The binder covers a largely helical surface of a Streptomyces barstar (barnase inhibitor) domain-containing protein, where acidic side chains lie alongside aromatic and small nonpolar ones.

Target sequence: MTLDPRPLAPALAAAEEAGWGVVRLDLDGVRSKAALMRRCARALAAPEWFGGNWDALADVLADLSWLPEAPGRLLAVTSWRGYAAERPEDWDTLTEVLEGAADFWREQRERDGAPPLTVLLSA

Starting nanobody: DVQLQESGGGLVQAGGSLRLSCAASGSVSSFSVMGWWRQAPGKEREFVARINRYGGTYLADSVKGRFTISIDSAENTLALQMNRLKPEDTAVYYCFAYKYRTYWGQGTQVTVSS

Here is the predicted structure of the unmutated complex.
């Protein structure tokens, strides 16, 4: 999977039509790893055990059991260019973690289990 | 690189039990998720069970109430306890572990005779 920026509005419309849950990770104003982790925790409604690090984020993204049931989930990353420019190494790590999570759920194809996760970078 | 090795497969009569184990080259507690898939001859792979690092478990409807997935910290293994086995449980069982990417084992054969 490659995370190329795509238009947000058509993706939101498709998710709504499919009844998918939407998680918006808005990175407006985010310029540190600590701020990124707090924004992720809020966007994902992370449980109390979320430790605010890459391993904890991967754990949260591979679970998602506390989120409302849905046939699929869209994780839309918005306003990300400022963070990517300011923290390029952390940005690379974030995108790898997000891509890995999407791949994980694709591989877990379940007839009655957890929904797929699609990650979008807003154009 | 992560290496996974399954063990505990074999031949068992219907109604019997088996316990599968999966050893990892690193600590099993370091993975975000571990679990089991299975594949019967001529069929697609089928999800069986997974467990996250914090103890949350998910099982396929076909095995709920009969299979239990757990982490054995003392042995550093993932386990799948399979009870009340049926002929339709016959398959190669694969262990997987996820940490940023998915790693797969080589599989262990389980055969349930009627």

Every structure and outcome here is computed, with no measurement of binding behind it. Numbering runs sequentially along each chain and follows no antibody scheme. Each mutant is made from the best design so far and compared with it.

## Position 100

Problem: Binder Y100, in CDR3, hydrogen-bonds to target D55 and rests against A58 and V97. What does Y100W do?

Solution: Predicted affinity rises, and the substitution is kept. Tryptophan still bonds to D55 and lies against target W54, T93, E96 and V97. Its larger ring probably covers this patch more fully.

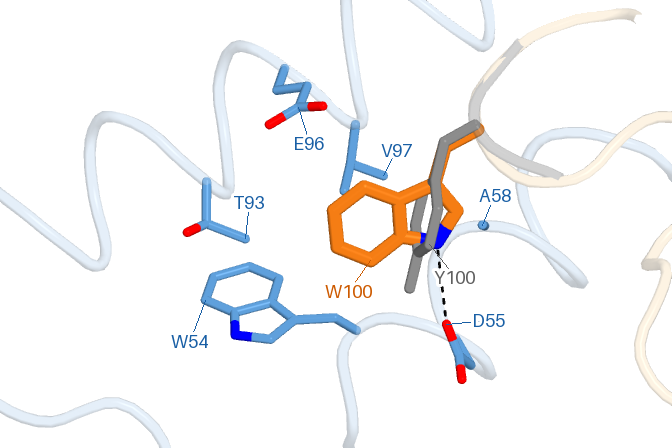
Y100W, old side chain gray and new orange, with target W54, D55, T93, E96 and V97 in blue. Each close-up shows one of several predicted models, with close polar atoms joined by dashes; the description keeps to bonds found in a majority of the models.

## Positions 32 and 96

Problem: Binder S32, in CDR1, hydrogen-bonds to target D59, while F96 in CDR3 grazes target F104 and Q108. How do S32H and F96H fare together?

Solution: The mutant ranks lower and is dropped. It has no reliable modelled placement, and neither substitution can be blamed alone.

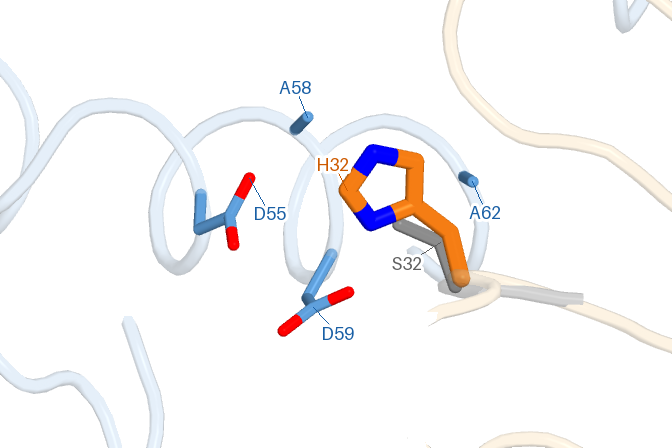
S32H beside target D55, A58, D59 and A62.

## Position 53

Problem: In CDR2, binder R53 forms a salt bridge with target D59. What follows from R53E?

Solution: Computed binding goes down sharply, so arginine stays. The complex is uncertain, but glutamate probably replaces attraction to D59 with repulsion.

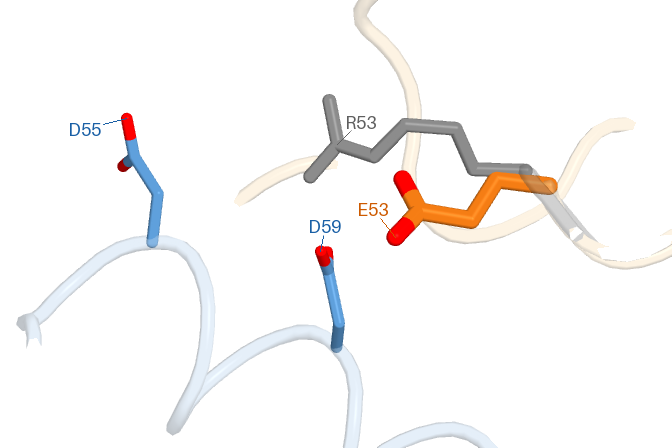
R53E with target D55 and D59.

## Position 98

Problem: Binder Y98, in CDR3, sits against target A62, G100 and F104 and hydrogen-bonds to the backbone of G100 and A101. How does Y98R compare?

Solution: It scores far below the best design so far and is discarded, with no dependable binding geometry. A flexible, charged side chain likely suits this nonpolar patch poorly.

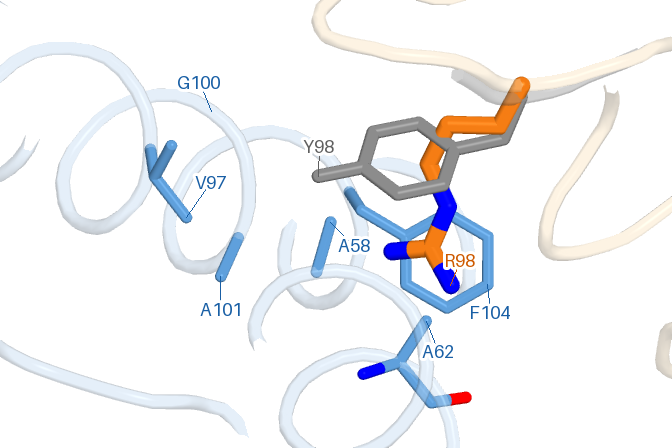
Y98R laid onto the earlier design's pose, near target A62, G100 and F104.

## Position 53 again

Problem: Binder R53 pairs with target D59. What happens with R53K?

Solution: Predicted affinity is about the same, and arginine is retained. Lysine also makes the salt bridge, suggesting that positive charge matters more here than exact shape.

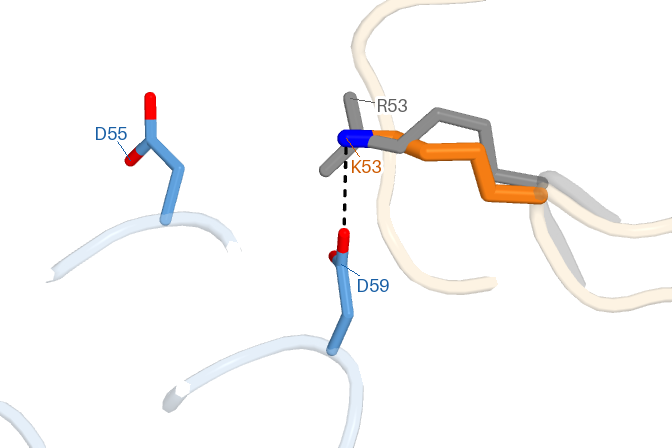
R53K near target D55 and D59.

## Position 52

Problem: Binder N52, in CDR2, hydrogen-bonds to target D63. Does N52R change the ranking?

Solution: The mutant ranks about level and is not adopted. Arginine leans on D63 and bonds to the backbone of target A62, perhaps an even trade.

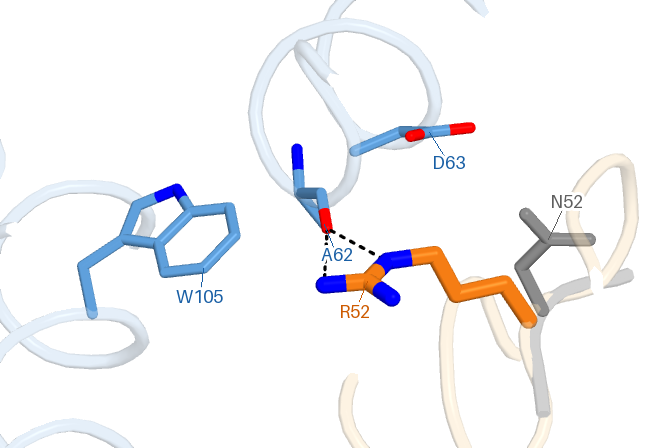
N52R with target A62, D63 and W105.

## Position 32

Problem: Binder S32 touches target D59 and hydrogen-bonds to it. What is the effect of S32A?

Solution: The mutant is less likely to bind, by the model, so serine stays. Its placement is unresolved, but losing the hydroxyl that bonds to D59 is a plausible cause.

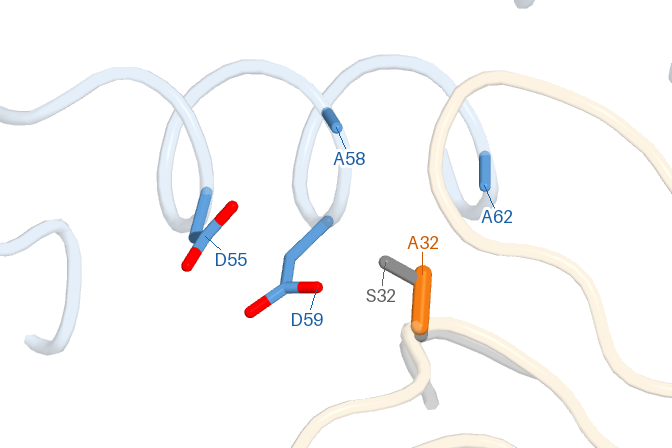
S32A beside target D55, A58, D59 and A62.

## Position 102

Problem: In CDR3, binder T102 hydrogen-bonds to target E107. How does T102K fare?

Solution: Predicted affinity falls steeply, and lysine is rejected. No trustworthy complex emerges. Although its charge complements E107, lysine may be too long for this site.

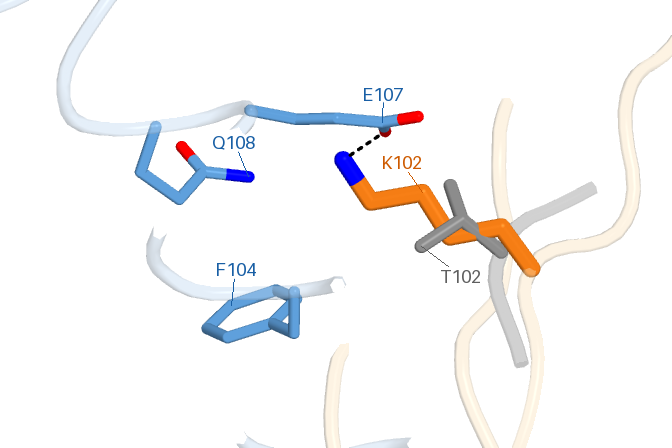
T102K with target F104, E107 and Q108.

## Position 59

Problem: Binder L59, in CDR2, has no lasting contact with the target. What does L59R do?

Solution: Computed binding hardly moves, and leucine remains. Arginine finds no consistent partner either, which probably explains the indifference.

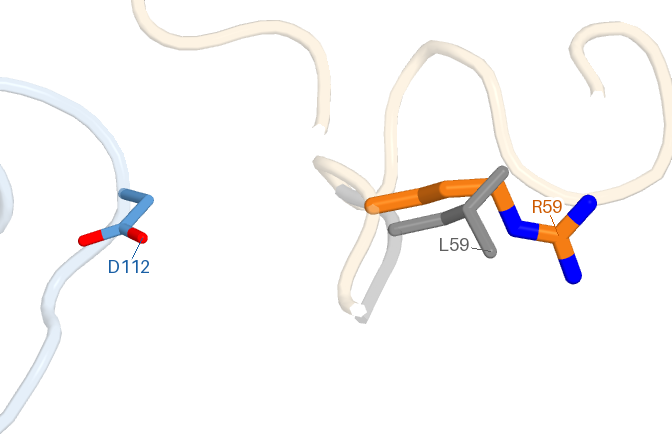
L59R with target D112.

## Position 50

Problem: Binder R50, in CDR2, only brushes target F104, W105, Q108 and A114. Where does R50V rank?

Solution: It ranks higher and is carried forward. Valine lightly touches target Q108 and R111. In the binder framework, W37 meets target E110 and F47 meets target R111, although E44 nears the like-charged E110. Binder K99 loses its salt bridge to target D55. Removing a long, positive side chain near R111 may let the framework settle closer.

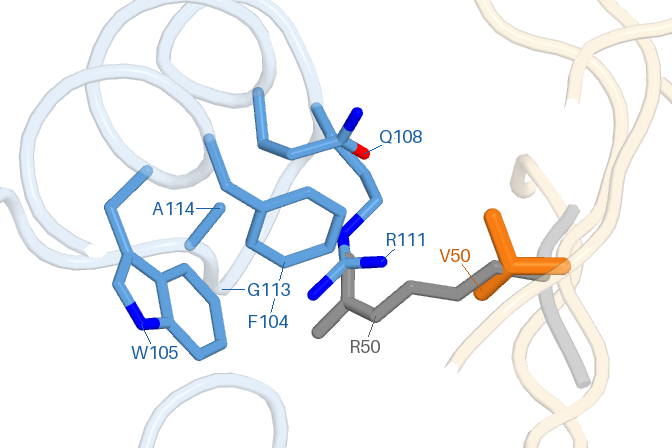
R50V among target F104, W105, Q108, R111 and A114.

## Position 102 again

Problem: Binder T102 lies against target E107 and hydrogen-bonds to it. What comes of T102N?

Solution: Computed binding goes up markedly, and the substitution joins Y100W and R50V. Asparagine bonds to the backbone of target D103. Binder R45 gains a salt bridge to target E107, binder W104 meets that same glutamate, and binder F96 settles on target F104, while binder W37 leaves target E110. The amide's backbone bond may seat this whole region better.

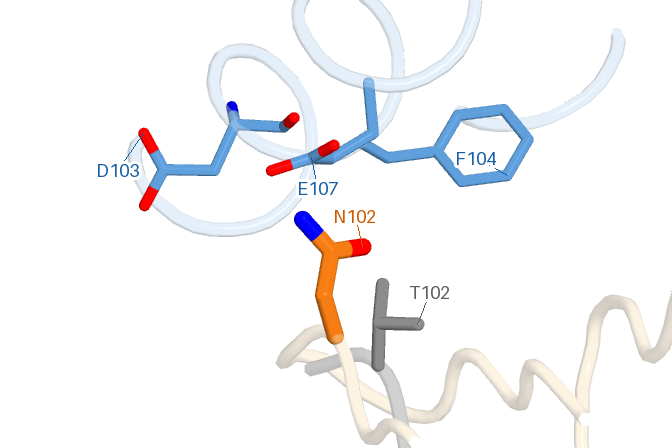
T102N with target D103, F104 and E107.

## Position 96

Problem: Binder F96 now rests on target F104. How does F96L compare?

Solution: The mutant ranks far lower, so phenylalanine stays. Leucine makes no persistent contact. Binder W37 gains target E107, but binder Y54, W100 and N102 each lose an interaction, including the bond to target D103. The aromatic pairing probably steadies the wider interface.

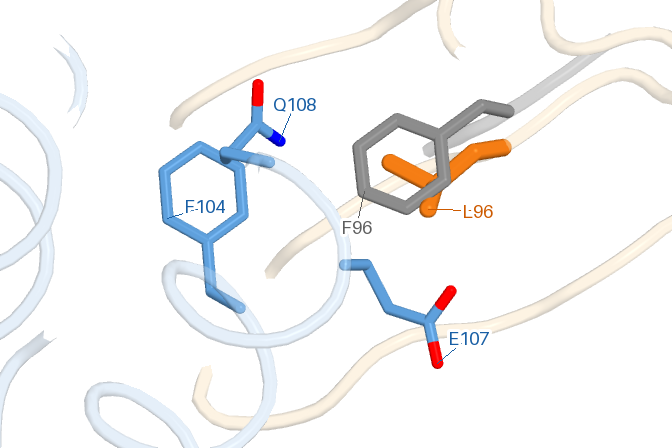
F96L near target F104, E107 and Q108.

## Position 54

Problem: Binder Y54, in CDR2, contacts target W49 and D59, hydrogen-bonding to the latter. What does Y54H change?

Solution: Predicted affinity holds roughly steady, and the mutant is set aside. Histidine reproduces those contacts, though binder W104 loses touch with target E107. Either polar ring seems adequate.

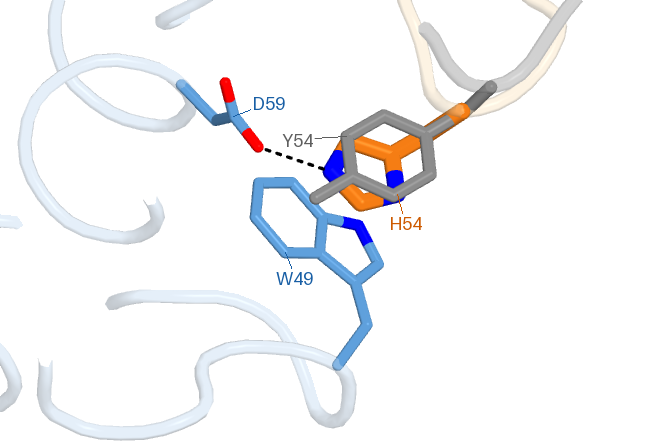
Y54H with target W49 and D59.

## Position 98 again

Problem: Binder Y98 covers target A62, G100 and F104 and bonds to the nearby backbone. What happens with Y98D?

Solution: By the model, this mutant is much less likely to bind, and it is dropped. Its position on the target is uncertain. Aspartate removes the ring and likely puts an unwelcome charge against nonpolar surface.

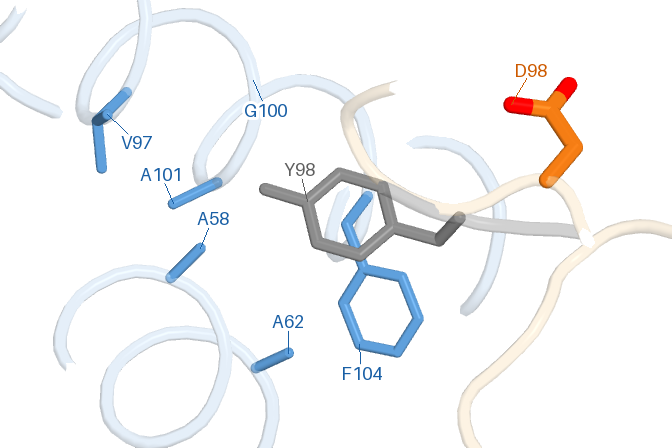
Y98D among target A62, G100, A101 and F104.

## Positions 101 and 102

Problem: In CDR3, binder R101 forms a salt bridge with target E96, and N102 bonds to the backbone of target D103. What do R101L and N102V do together?

Solution: The pair scores far below the best design so far and is discarded. Leucine has no stable contact, while valine touches target D103, F104 and E107 without the hydrogen bond. Binder R45 gains interactions with target E107 and E110. The lost salt bridge, the lost hydrogen bond or both could be responsible.

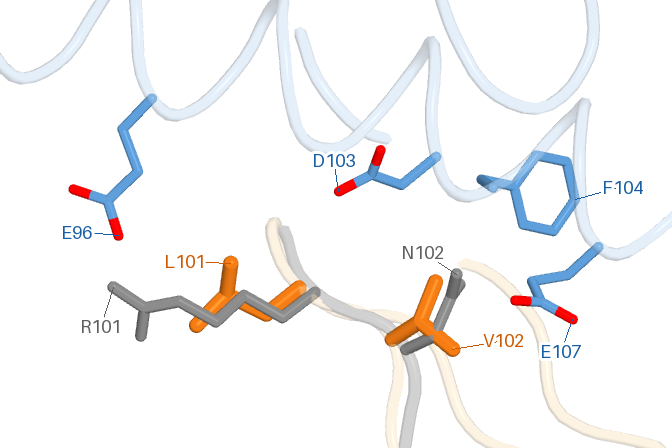
R101L and N102V with target E96, D103, F104 and E107.

## Positions 54 and 98

Problem: Binder Y54 contacts target W49 and D59, while Y98 lies on target A62, G100 and F104 and bonds to the backbone there. How do Y54H and Y98F fare together?

Solution: The mutant scores above the best design so far, and both substitutions are kept. Histidine preserves its predecessor's contacts, and phenylalanine keeps the packing without the backbone bonds. Since Y54H alone makes little difference, Y98F probably supplies the gain, at least alongside histidine. Burying the hydroxyl may cost more than its bonds repay.

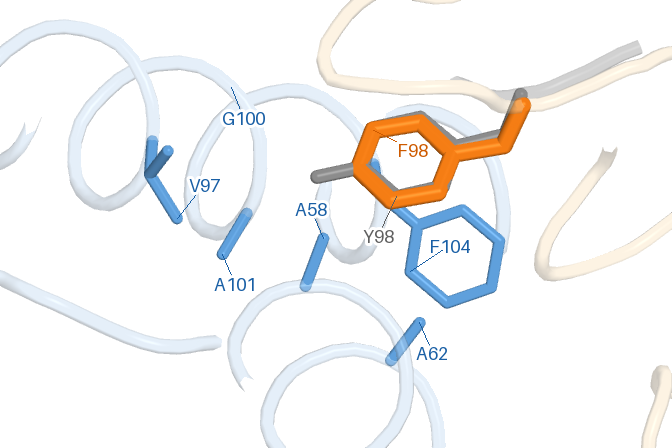
Y98F among target A62, G100, A101 and F104.

## Positions 53 and 98

Problem: Binder R53 pairs with target D59, and binder F98 covers target A62, G100 and F104. What follows from R53F with F98V?

Solution: Computed binding goes down a long way, and neither is retained. No convincing complex results. Losing the charge and shrinking the nonpolar side chain could both hurt, but their effects cannot be separated.

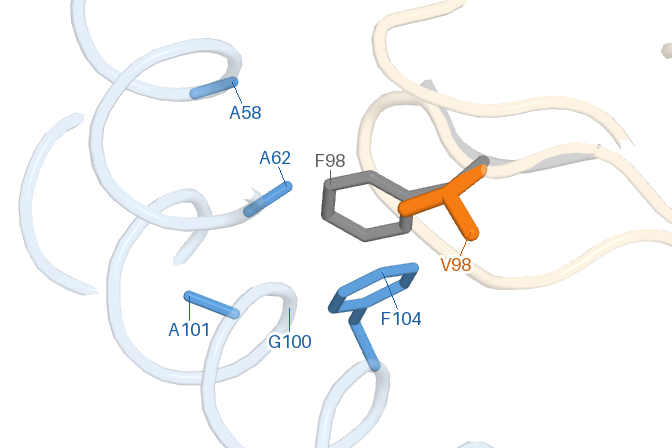
F98V laid onto the earlier design's pose, near target A62, G100 and F104.

## Position 102 revisited

Problem: Binder N102 bonds to the backbone of target D103 and touches E107. Where does N102S rank?

Solution: It ranks far lower, so asparagine stays. Serine bonds to E107 instead, as threonine does, suggesting that reaching the D103 backbone is what counts.

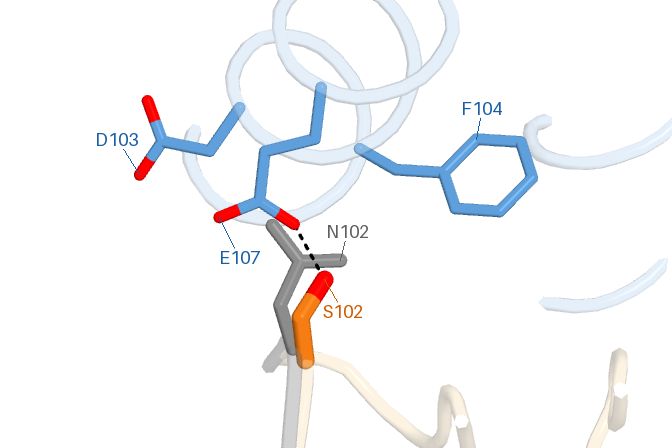
N102S with target D103, F104 and E107.

## The resulting design

The best design overall carries R50V, Y54H, Y98F, Y100W and T102N. It ranks far higher than the start, and its interface is predicted with confidence.

Final sequence: DVQLQESGGGLVQAGGSLRLSCAASGSVSSFSVMGWWRQAPGKEREFVAVINRHGGTYLADSVKGRFTISIDSAENTLALQMNRLKPEDTAVYYCFAFKWRNYWGQGTQVTVSS

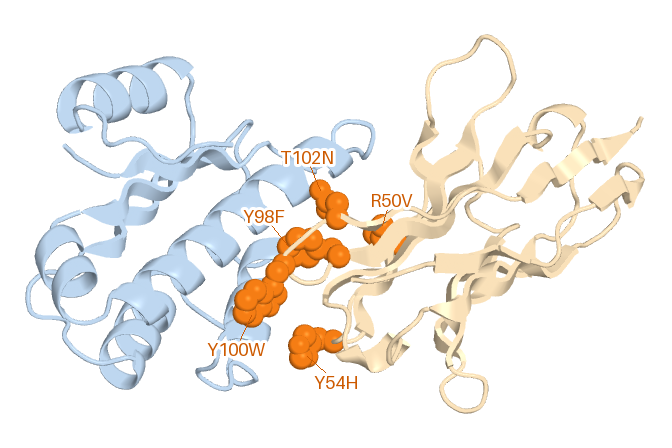
The whole final complex, target pale blue and binder pale orange, with side chains that differ from the start as orange spheres.

## What this target wants

The predictions favor an aromatic core in the binder's CDR3: F96 on target F104, F98 across target A62, G100 and F104, and W100 against target W54 and V97. Beside it, they favor asparagine at binder position 102, which reaches the backbone of target D103.

Around target D59, the preferred binder residues are serine at 32, a positive side chain at 53 and a hydrogen-bonding ring at 54. Valine is favored over arginine at binder position 50, while arginine at 52 or 59 adds little.

The changes to avoid, by the model, are an acid at binder position 53, either charge at 98, leucine in place of the ring at 96, alanine at 32, and lysine or serine at 102. Although this surface is acidic, extra positive charge does not by itself raise predicted affinity.